# Mutating a minibinder against aminoglycoside 6'-N-acetyltransferase

The target is aminoglycoside 6'-N-acetyltransferase from the Microgenomates group.

Target sequence: MISFKPLEKSDFPLLYKWLNIDFVTKWYAKRKFAYDDVEKKYSKYIEGAVPTESFIIEYQDVPIGYIQTYRLKDYPEYERCVGLVGDSAGLDMFIGDRNYIHKGLGKDIVNQFLKDVVFTKEDIDQCVVGPEPDNRSAIRVYEKAGFFYVKTILCGKDNEAEYIMMKKKKSRNEQVVYDRLKK

Starting minibinder: EEEVTPEEREEYERLYEEALKKAIEEGDEDAEDRIFQRAYRLVYYRELGDEGGRRFFNREFRDFLAFLRRFLR

This is the structural model for those sequences.
């Protein structure tokens, strides 16, 4: 059973541990965190100072990772650079426990999070993710979850590319998709 | 990536309707979601209107058709 617990300050020691493990920091933050860095950054999410919703991923009541979501409209420069029609949510995650990385859980985590959190929002039409193009493992996870490639963008500094993938919210678009394809 | 033939399109239209009906009747929400997402993907690639979109469409079409054949066996 996969569940998502809203982030709390009592989780900061665990986040600190995870954000100092090489396989996490290779792709997620690309640097190690001091404990004060964790408190400073993630207190903003808990307090609502940043429009991002943050969660601990639990598998059978065991914390195994971190996941967050936000509305692209709350980040207008990024929304413009991504340039998709419709109202998009973003998603970022990592698994912090090596025992759970290669067990095929990634797709189940993503799809459960979409079902429980992201696609419950009435103002959201789709979810987008932007792993780095070289992060083949993450790309494969999102592909297995039903995301598909849209475009590669360069929106940040330092020439970091994002391999933008999207998954559509099902219930709104089923009939429209069928009608268009028949032509 | 070869262009989709009229025969493949006719087969797709028939199998897509059958597969969706089966998934709904069996209450198979995972299959229903997979069928929806793959159909949406085809429409998205076709509507791009460029050569890259056409290649993605042709490859995805054949992969999805193969899935539909297996799902209905």
């Amino acid at each position: 059973m996969i569940s998502f617990k809203p982030l709390e300050k009592s989780d900061f020691p665990l986040l600190y541990k995870w954000l100092n493990i090489d396989f996490v920091t290779k792709w997620y933050a690309k640097r190690k965190f001091a404990y004060d860095d964790v408190e400073k950054k993630y207190s903003k999410y808990i307090e609502g100072a940043v429009p991002t919703e943050s969660f601990i991923i639990e598998y059978q009541d065991v914390p195994i990772g971190y996941i967050q979501t936000y509305r692209l409209k709350d980040y207008p420069e990024y929304e413009r650079c991504v340039g998709l029609v419709g109202d998009s949510a973003g998603l970022d995650m990592f698994i912090g426990d090596r025992n759970y990385i290669h067990k095929g859980l990634g797709k189940d985590i993503v799809n459960q999070f979409l079902k429980d959190v992201v696609f419950t929002k009435e103002d959201i039409d789709q979810c987008v993710v932007g792993p780095e193009p070289d992060n083949r493992s993450a790309i494969r996870v999102y592909e297995k979850a039903g995301f598909f490639y849209v475009k590669t963008i360069l929106c940040g500094k330092d020439n970091e590319a994002e391999y933008i993938m999207m998954k559509k919210k099902k219930s709104r678009n089923e009939q429209v998709v069928y009608d268009r394809l028949k032509k | 990536e070869e262009e989709v033939t009229p025969e493949e399109r006719e087969e797709y239209e028939r199998l897509y309707e059958e597969a969706l009906k089966k998934a709904i009747e069996e209450g198979d929400e995972d299959a229903e979601d997979r069928i929806f997402q793959r159909a949406y993907r085809l429409v998205y690639y076709r509507e791009l209107g460029d050569e890259g979109g056409r290649r993605f469409f042709n490859r995805e079409f054949r992969d999805f058709l193969a899935f539909l054949r297996r799902f209905l066996r």

Every structure and binding outcome here is a prediction, with no measured affinity behind it.

## Variant 1: Y12F

Y12F scores level with the baseline, which is the starting design, and is not kept. Binder residue 12, in helix 1, packs against the target's L181 as either tyrosine or phenylalanine. A leucine offers only a nonpolar surface, so the tyrosine hydroxyl probably adds little.

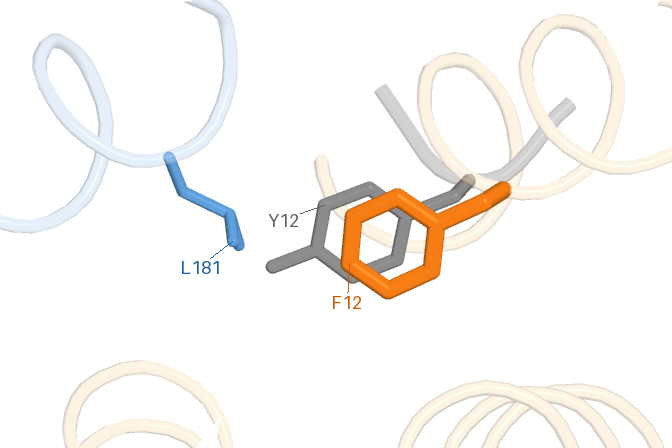
Y12F beside target L181, with the old side chain in gray, the new one in orange and target residues in blue. Dashes in these pictures mark polar contacts in a single prediction; the description keeps to bonds found in a majority of the models.

## Variant 2: R34L

The prediction does not separate R34L from the baseline. Neither arginine nor leucine at this helix 2 position makes a lasting contact with the target. Elsewhere, binder E17 loses its salt bridge to target K182, at no apparent cost.

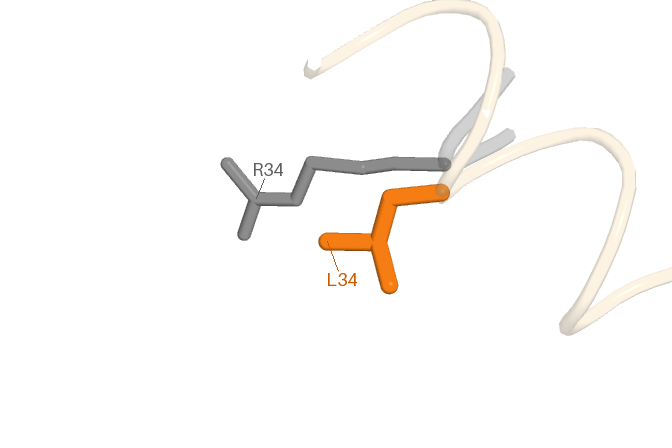
R34L, with no target residue near enough to draw.

## Variant 3: E13L/Y16Q/R41H

E13L/Y16Q/R41H is expected to bind about as well as the baseline. In binder helix 1, L13 rests on target K182, which the glutamate only grazed, and Q16 keeps the tyrosine's contact with target Y178. In helix 2, H41 still lies against target F148 and adds a hydrogen bond to the backbone of Y149.

Neighboring contacts shift too: binder E17 lets go of target Y178, while binder L20 and I35 settle against it. Gains and losses may cancel, and the baseline stands.

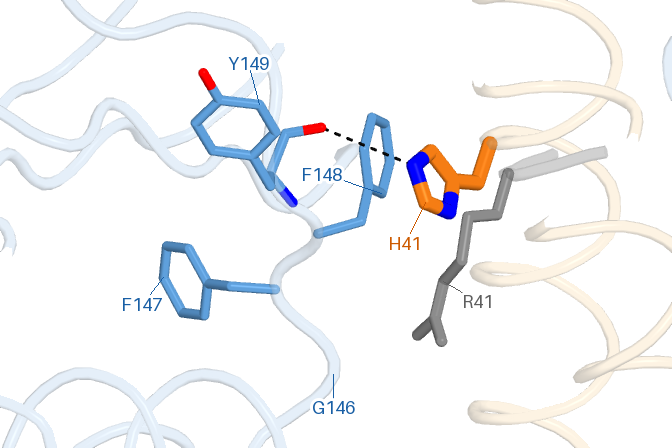
R41H near target G146, F147, F148 and Y149.

## Variant 4: Y44F

With Y44F, the score is essentially unchanged. In binder helix 2, phenylalanine covers the same target residues as tyrosine: F148, V150 and M166. This hydrophobic strand surface appears to need the ring more than the hydroxyl. The baseline keeps Y44.

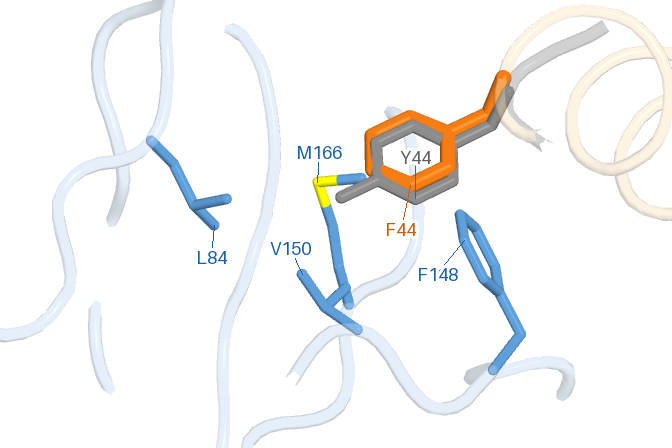
Y44F among target L84, F148, V150 and M166.

## Variant 5: A39I/L42F/Y44E

A39I/L42F/Y44E comes out behind in the prediction. It has no reliably modelled binding position, so only the old contacts of these helix 2 residues can guide us. Binder A39 brushes target V177 and L181, and binder L42 packs on L181, so larger side chains could crowd that helix. Y44E also brings a charge to the hydrophobic patch around target F148. Any of the three could be responsible.

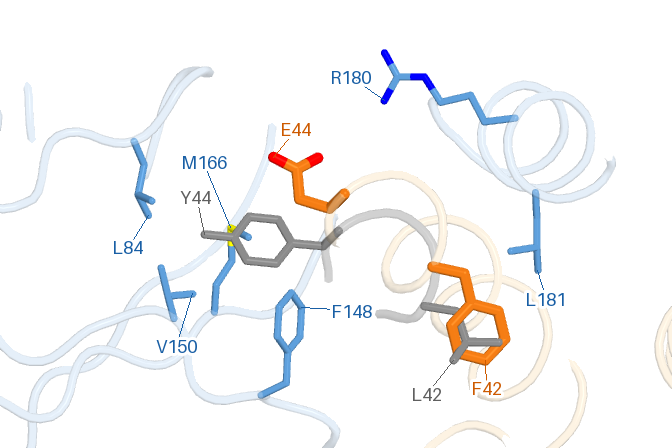
Y44E and L42F laid onto the baseline's pose, near target F148, V150, M166, R180 and L181.

## Variant 6: F36G

F36G is inferior by the score, and the model cannot place it on the target with confidence. In the baseline, this helix 2 phenylalanine lies against target K168, K170, N173, E174 and V177. Even charged residues have carbon stretches on which a ring can pack. Glycine removes that packing surface and may also loosen the binder's helix.

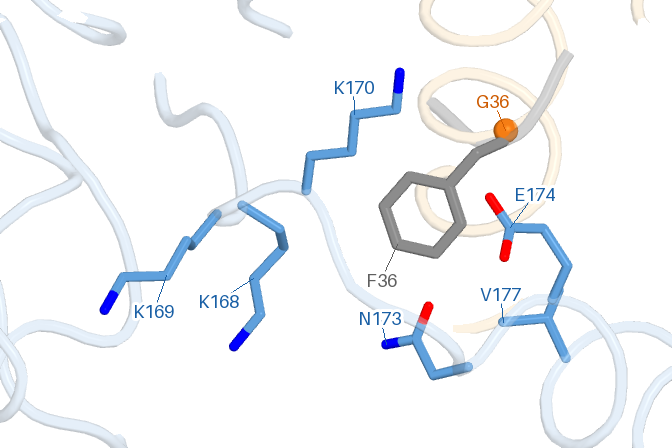
F36G near target K168, K170, N173, E174 and V177.

## Variant 7: Y44I

Expect a weaker binder from Y44I, whose docking is uncertain. Isoleucine is hydrophobic, but it is shorter than tyrosine and branches near the backbone. Since phenylalanine is tolerated here, the likely lesson is that spanning target F148, V150 and M166 takes a broad, flat ring.

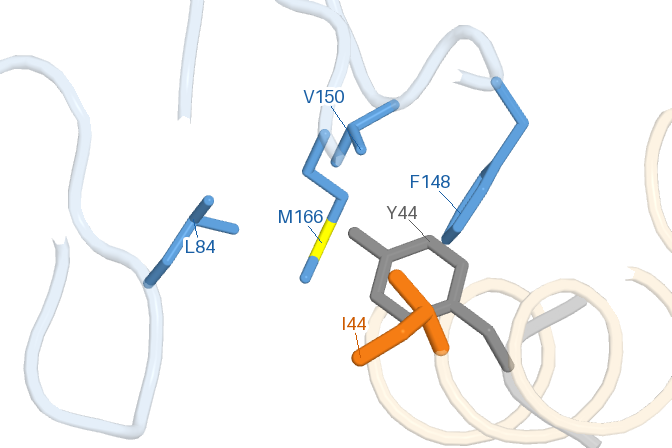
Y44I facing target L84, F148, V150 and M166.

## Variant 8: E17Q/Y40L/V43A

The prediction puts E17Q/Y40L/V43A behind the baseline and yields no dependable complex. E17Q removes the charge that pairs with target K182. In binder helix 2, Y40L shrinks a side chain that bridges target F148, K168 and V177, and V43A trims one that meets target V177, R180 and L181. Lost packing is a plausible cause, especially as variant 2 drops the K182 salt bridge harmlessly, but the mutations are not separated.

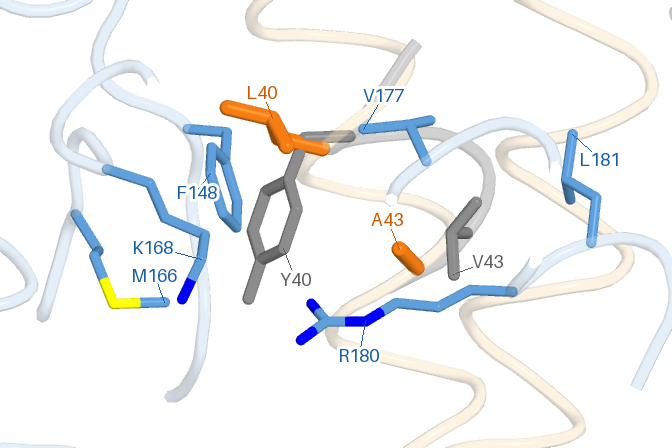
Y40L and V43A near target F148, K168, V177, R180 and L181.

## Variant 9: L20I

L20I neither gains nor loses ground by the score, and is not retained. Both side chains in binder helix 1 only skim target E174, so their shape probably matters little. A few contacts shift elsewhere, including the loss of binder Y40's packing on target V177.

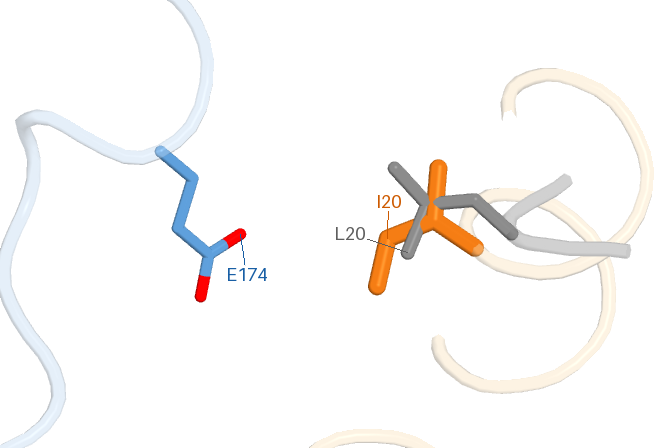
L20I beside target E174.

## Variant 10: D33Q

D33Q is expected to be a weaker binder, and where it sits on the target is unclear. The baseline's aspartate, in helix 2, forms a salt bridge with target K167. Glutamine is polar but neutral and longer, so the result suggests that this charge pair matters.

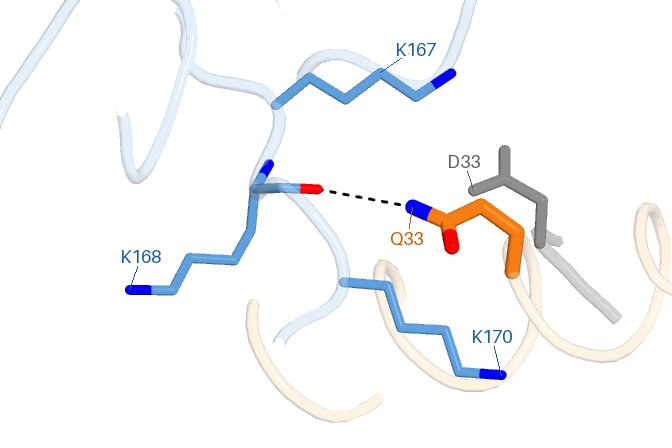
D33Q near target K167, K168 and K170.

## Variant 11: Y12L/F36A/F71Y

Y12L/F36A/F71Y proves inferior by the score, with no trustworthy bound structure. Y12L replaces the ring that lies on target L181, while binder F71, in helix 3, has no regular target contact to lose. F36A removes the same ring as F36G, which makes it the leading suspect, although it is not tested alone.

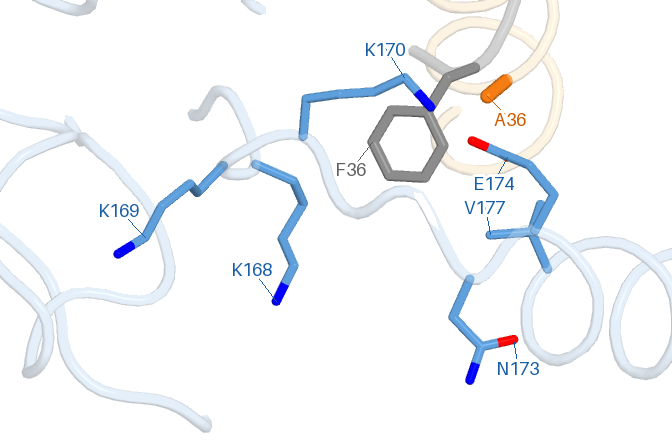
F36A near target K168, K170, N173, E174 and V177.

## Variant 12: E32R

Predicted binding stays about the same with E32R. The helix 2 glutamate pairs with target K170 but sits close to the like-charged E174. Arginine reverses this, pairing with target E174 and sitting close to K170. Either charge meets both attraction and repulsion, which may explain the tie. E32 stays.

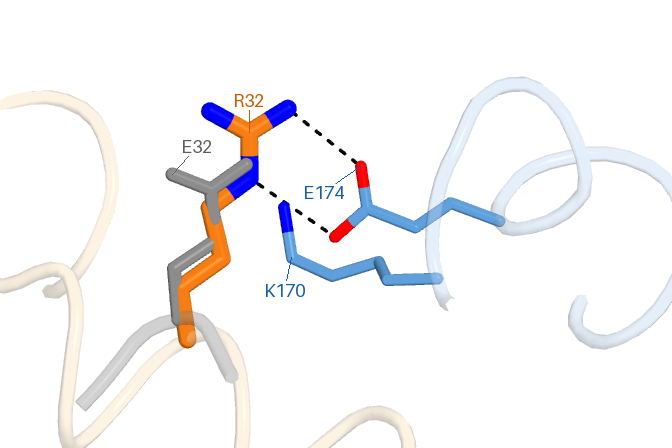
E32R near target K170 and E174.

## Variant 13: D30E/R34L/R41A

D30E/R34L/R41A comes out far ahead in the prediction and becomes the baseline. All three mutations lie in binder helix 2. D30 has no stable partner, whereas the longer E30 reaches target K107 to form a salt bridge. L34 now lightly touches target E143, K144 and G146, and A41 keeps the arginine's contact with target F148.

Binder Q37 also gains packing on target G146, and binder F57 on target L181, while binder E32 loses its hold on target K170. Removing two long, positive side chains may let the helix settle better on this lysine-rich face. R34L alone makes no difference, however, and the other two are not isolated, so the credit belongs to the combination.

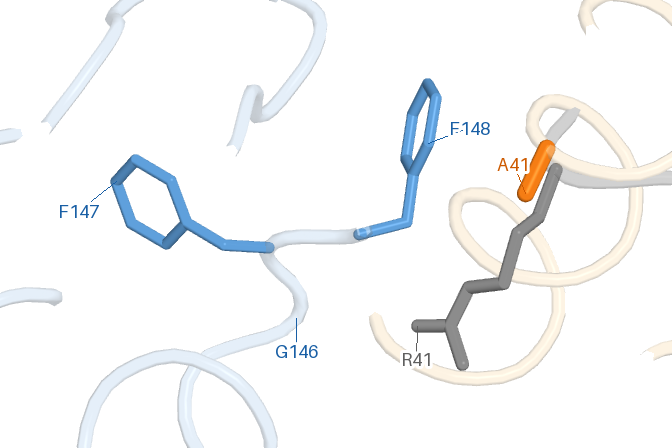
R41A beside target G146, F147 and F148.

## Variant 14: E17H

Against the new baseline, E17H is expected to be a weaker binder. The helix 1 glutamate packs against target Y178 and hydrogen-bonds to it, while histidine makes no persistent target contact. Binder F57 also leaves target L181. These losses may contribute, but variant 3 loses the same Y178 contacts without penalty, so their value seems to depend on context.

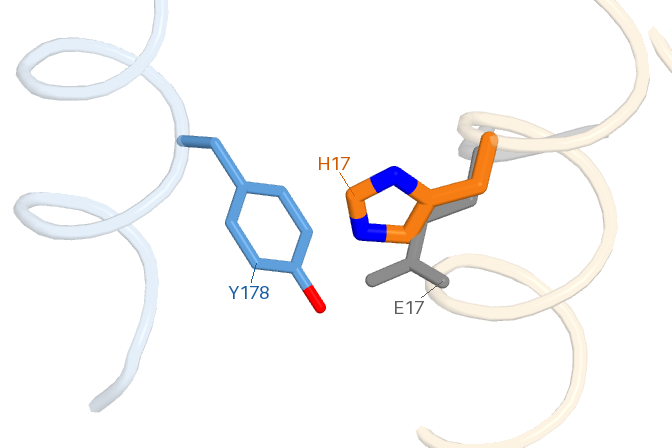
E17H beside target Y178.

## Variant 15: F56L

F56L is superior by the score and is carried forward. In binder helix 3, leucine packs on target Y149 just as phenylalanine does. The smaller side chain may fit more comfortably, but the contacts do not explain the gain.

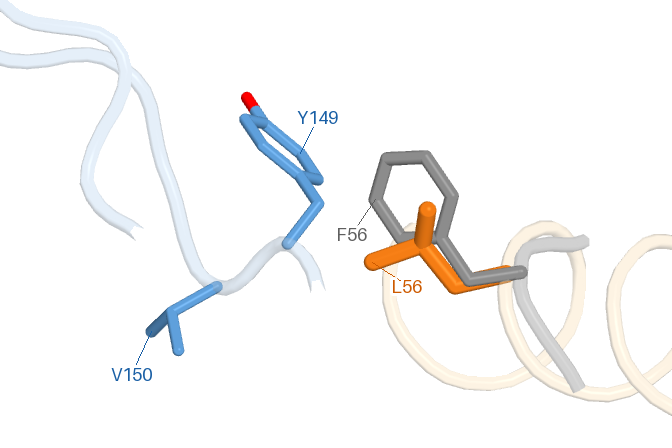
F56L near target Y149 and V150.

## The resulting design

The best design carries D30E/R34L/R41A/F56L. Its interface is modelled with confidence, and it comes out far ahead of the start in the prediction.

Final sequence: EEEVTPEEREEYERLYEEALKKAIEEGDEEAEDLIFQRAYALVYYRELGDEGGRRLFNREFRDFLAFLRRFLR

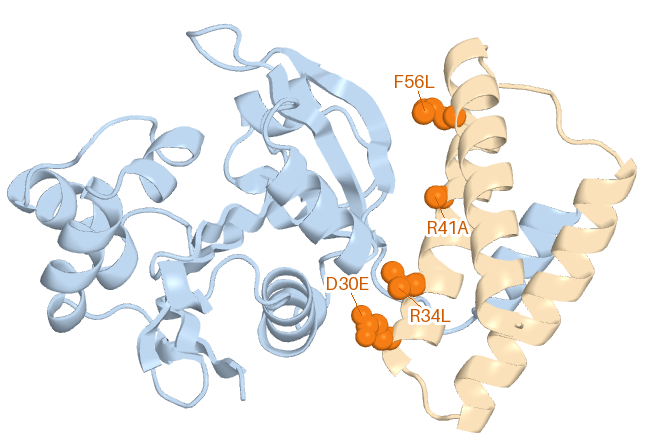
The final complex, with the target in pale blue, the binder in pale orange and the mutated side chains as orange spheres.

## What this target wants from a binder

The predictions favor an interface carried by binder helix 2. They favor a large ring at position 36, against target K168, K170, E174 and V177, and tyrosine or phenylalanine at 44, over target F148, V150 and M166. Binder Y40 and Y45 add packing on target F148, while binder Y12, L42 and V43 gather around target L181, and Y16 covers target Y178.

Around this core, the predictions favor aspartate at 33 for target K167, and glutamate over histidine at 17. They also favor E30, which reaches target K107, together with L34 and A41, and leucine at 56 against target Y149. Binder position 32 accepts either charge.

The changes to avoid, by these predictions, are stripping the ring from 36 or 44, neutralizing D33, and the combinations that shrink 40 and 43 or enlarge 39 and 42.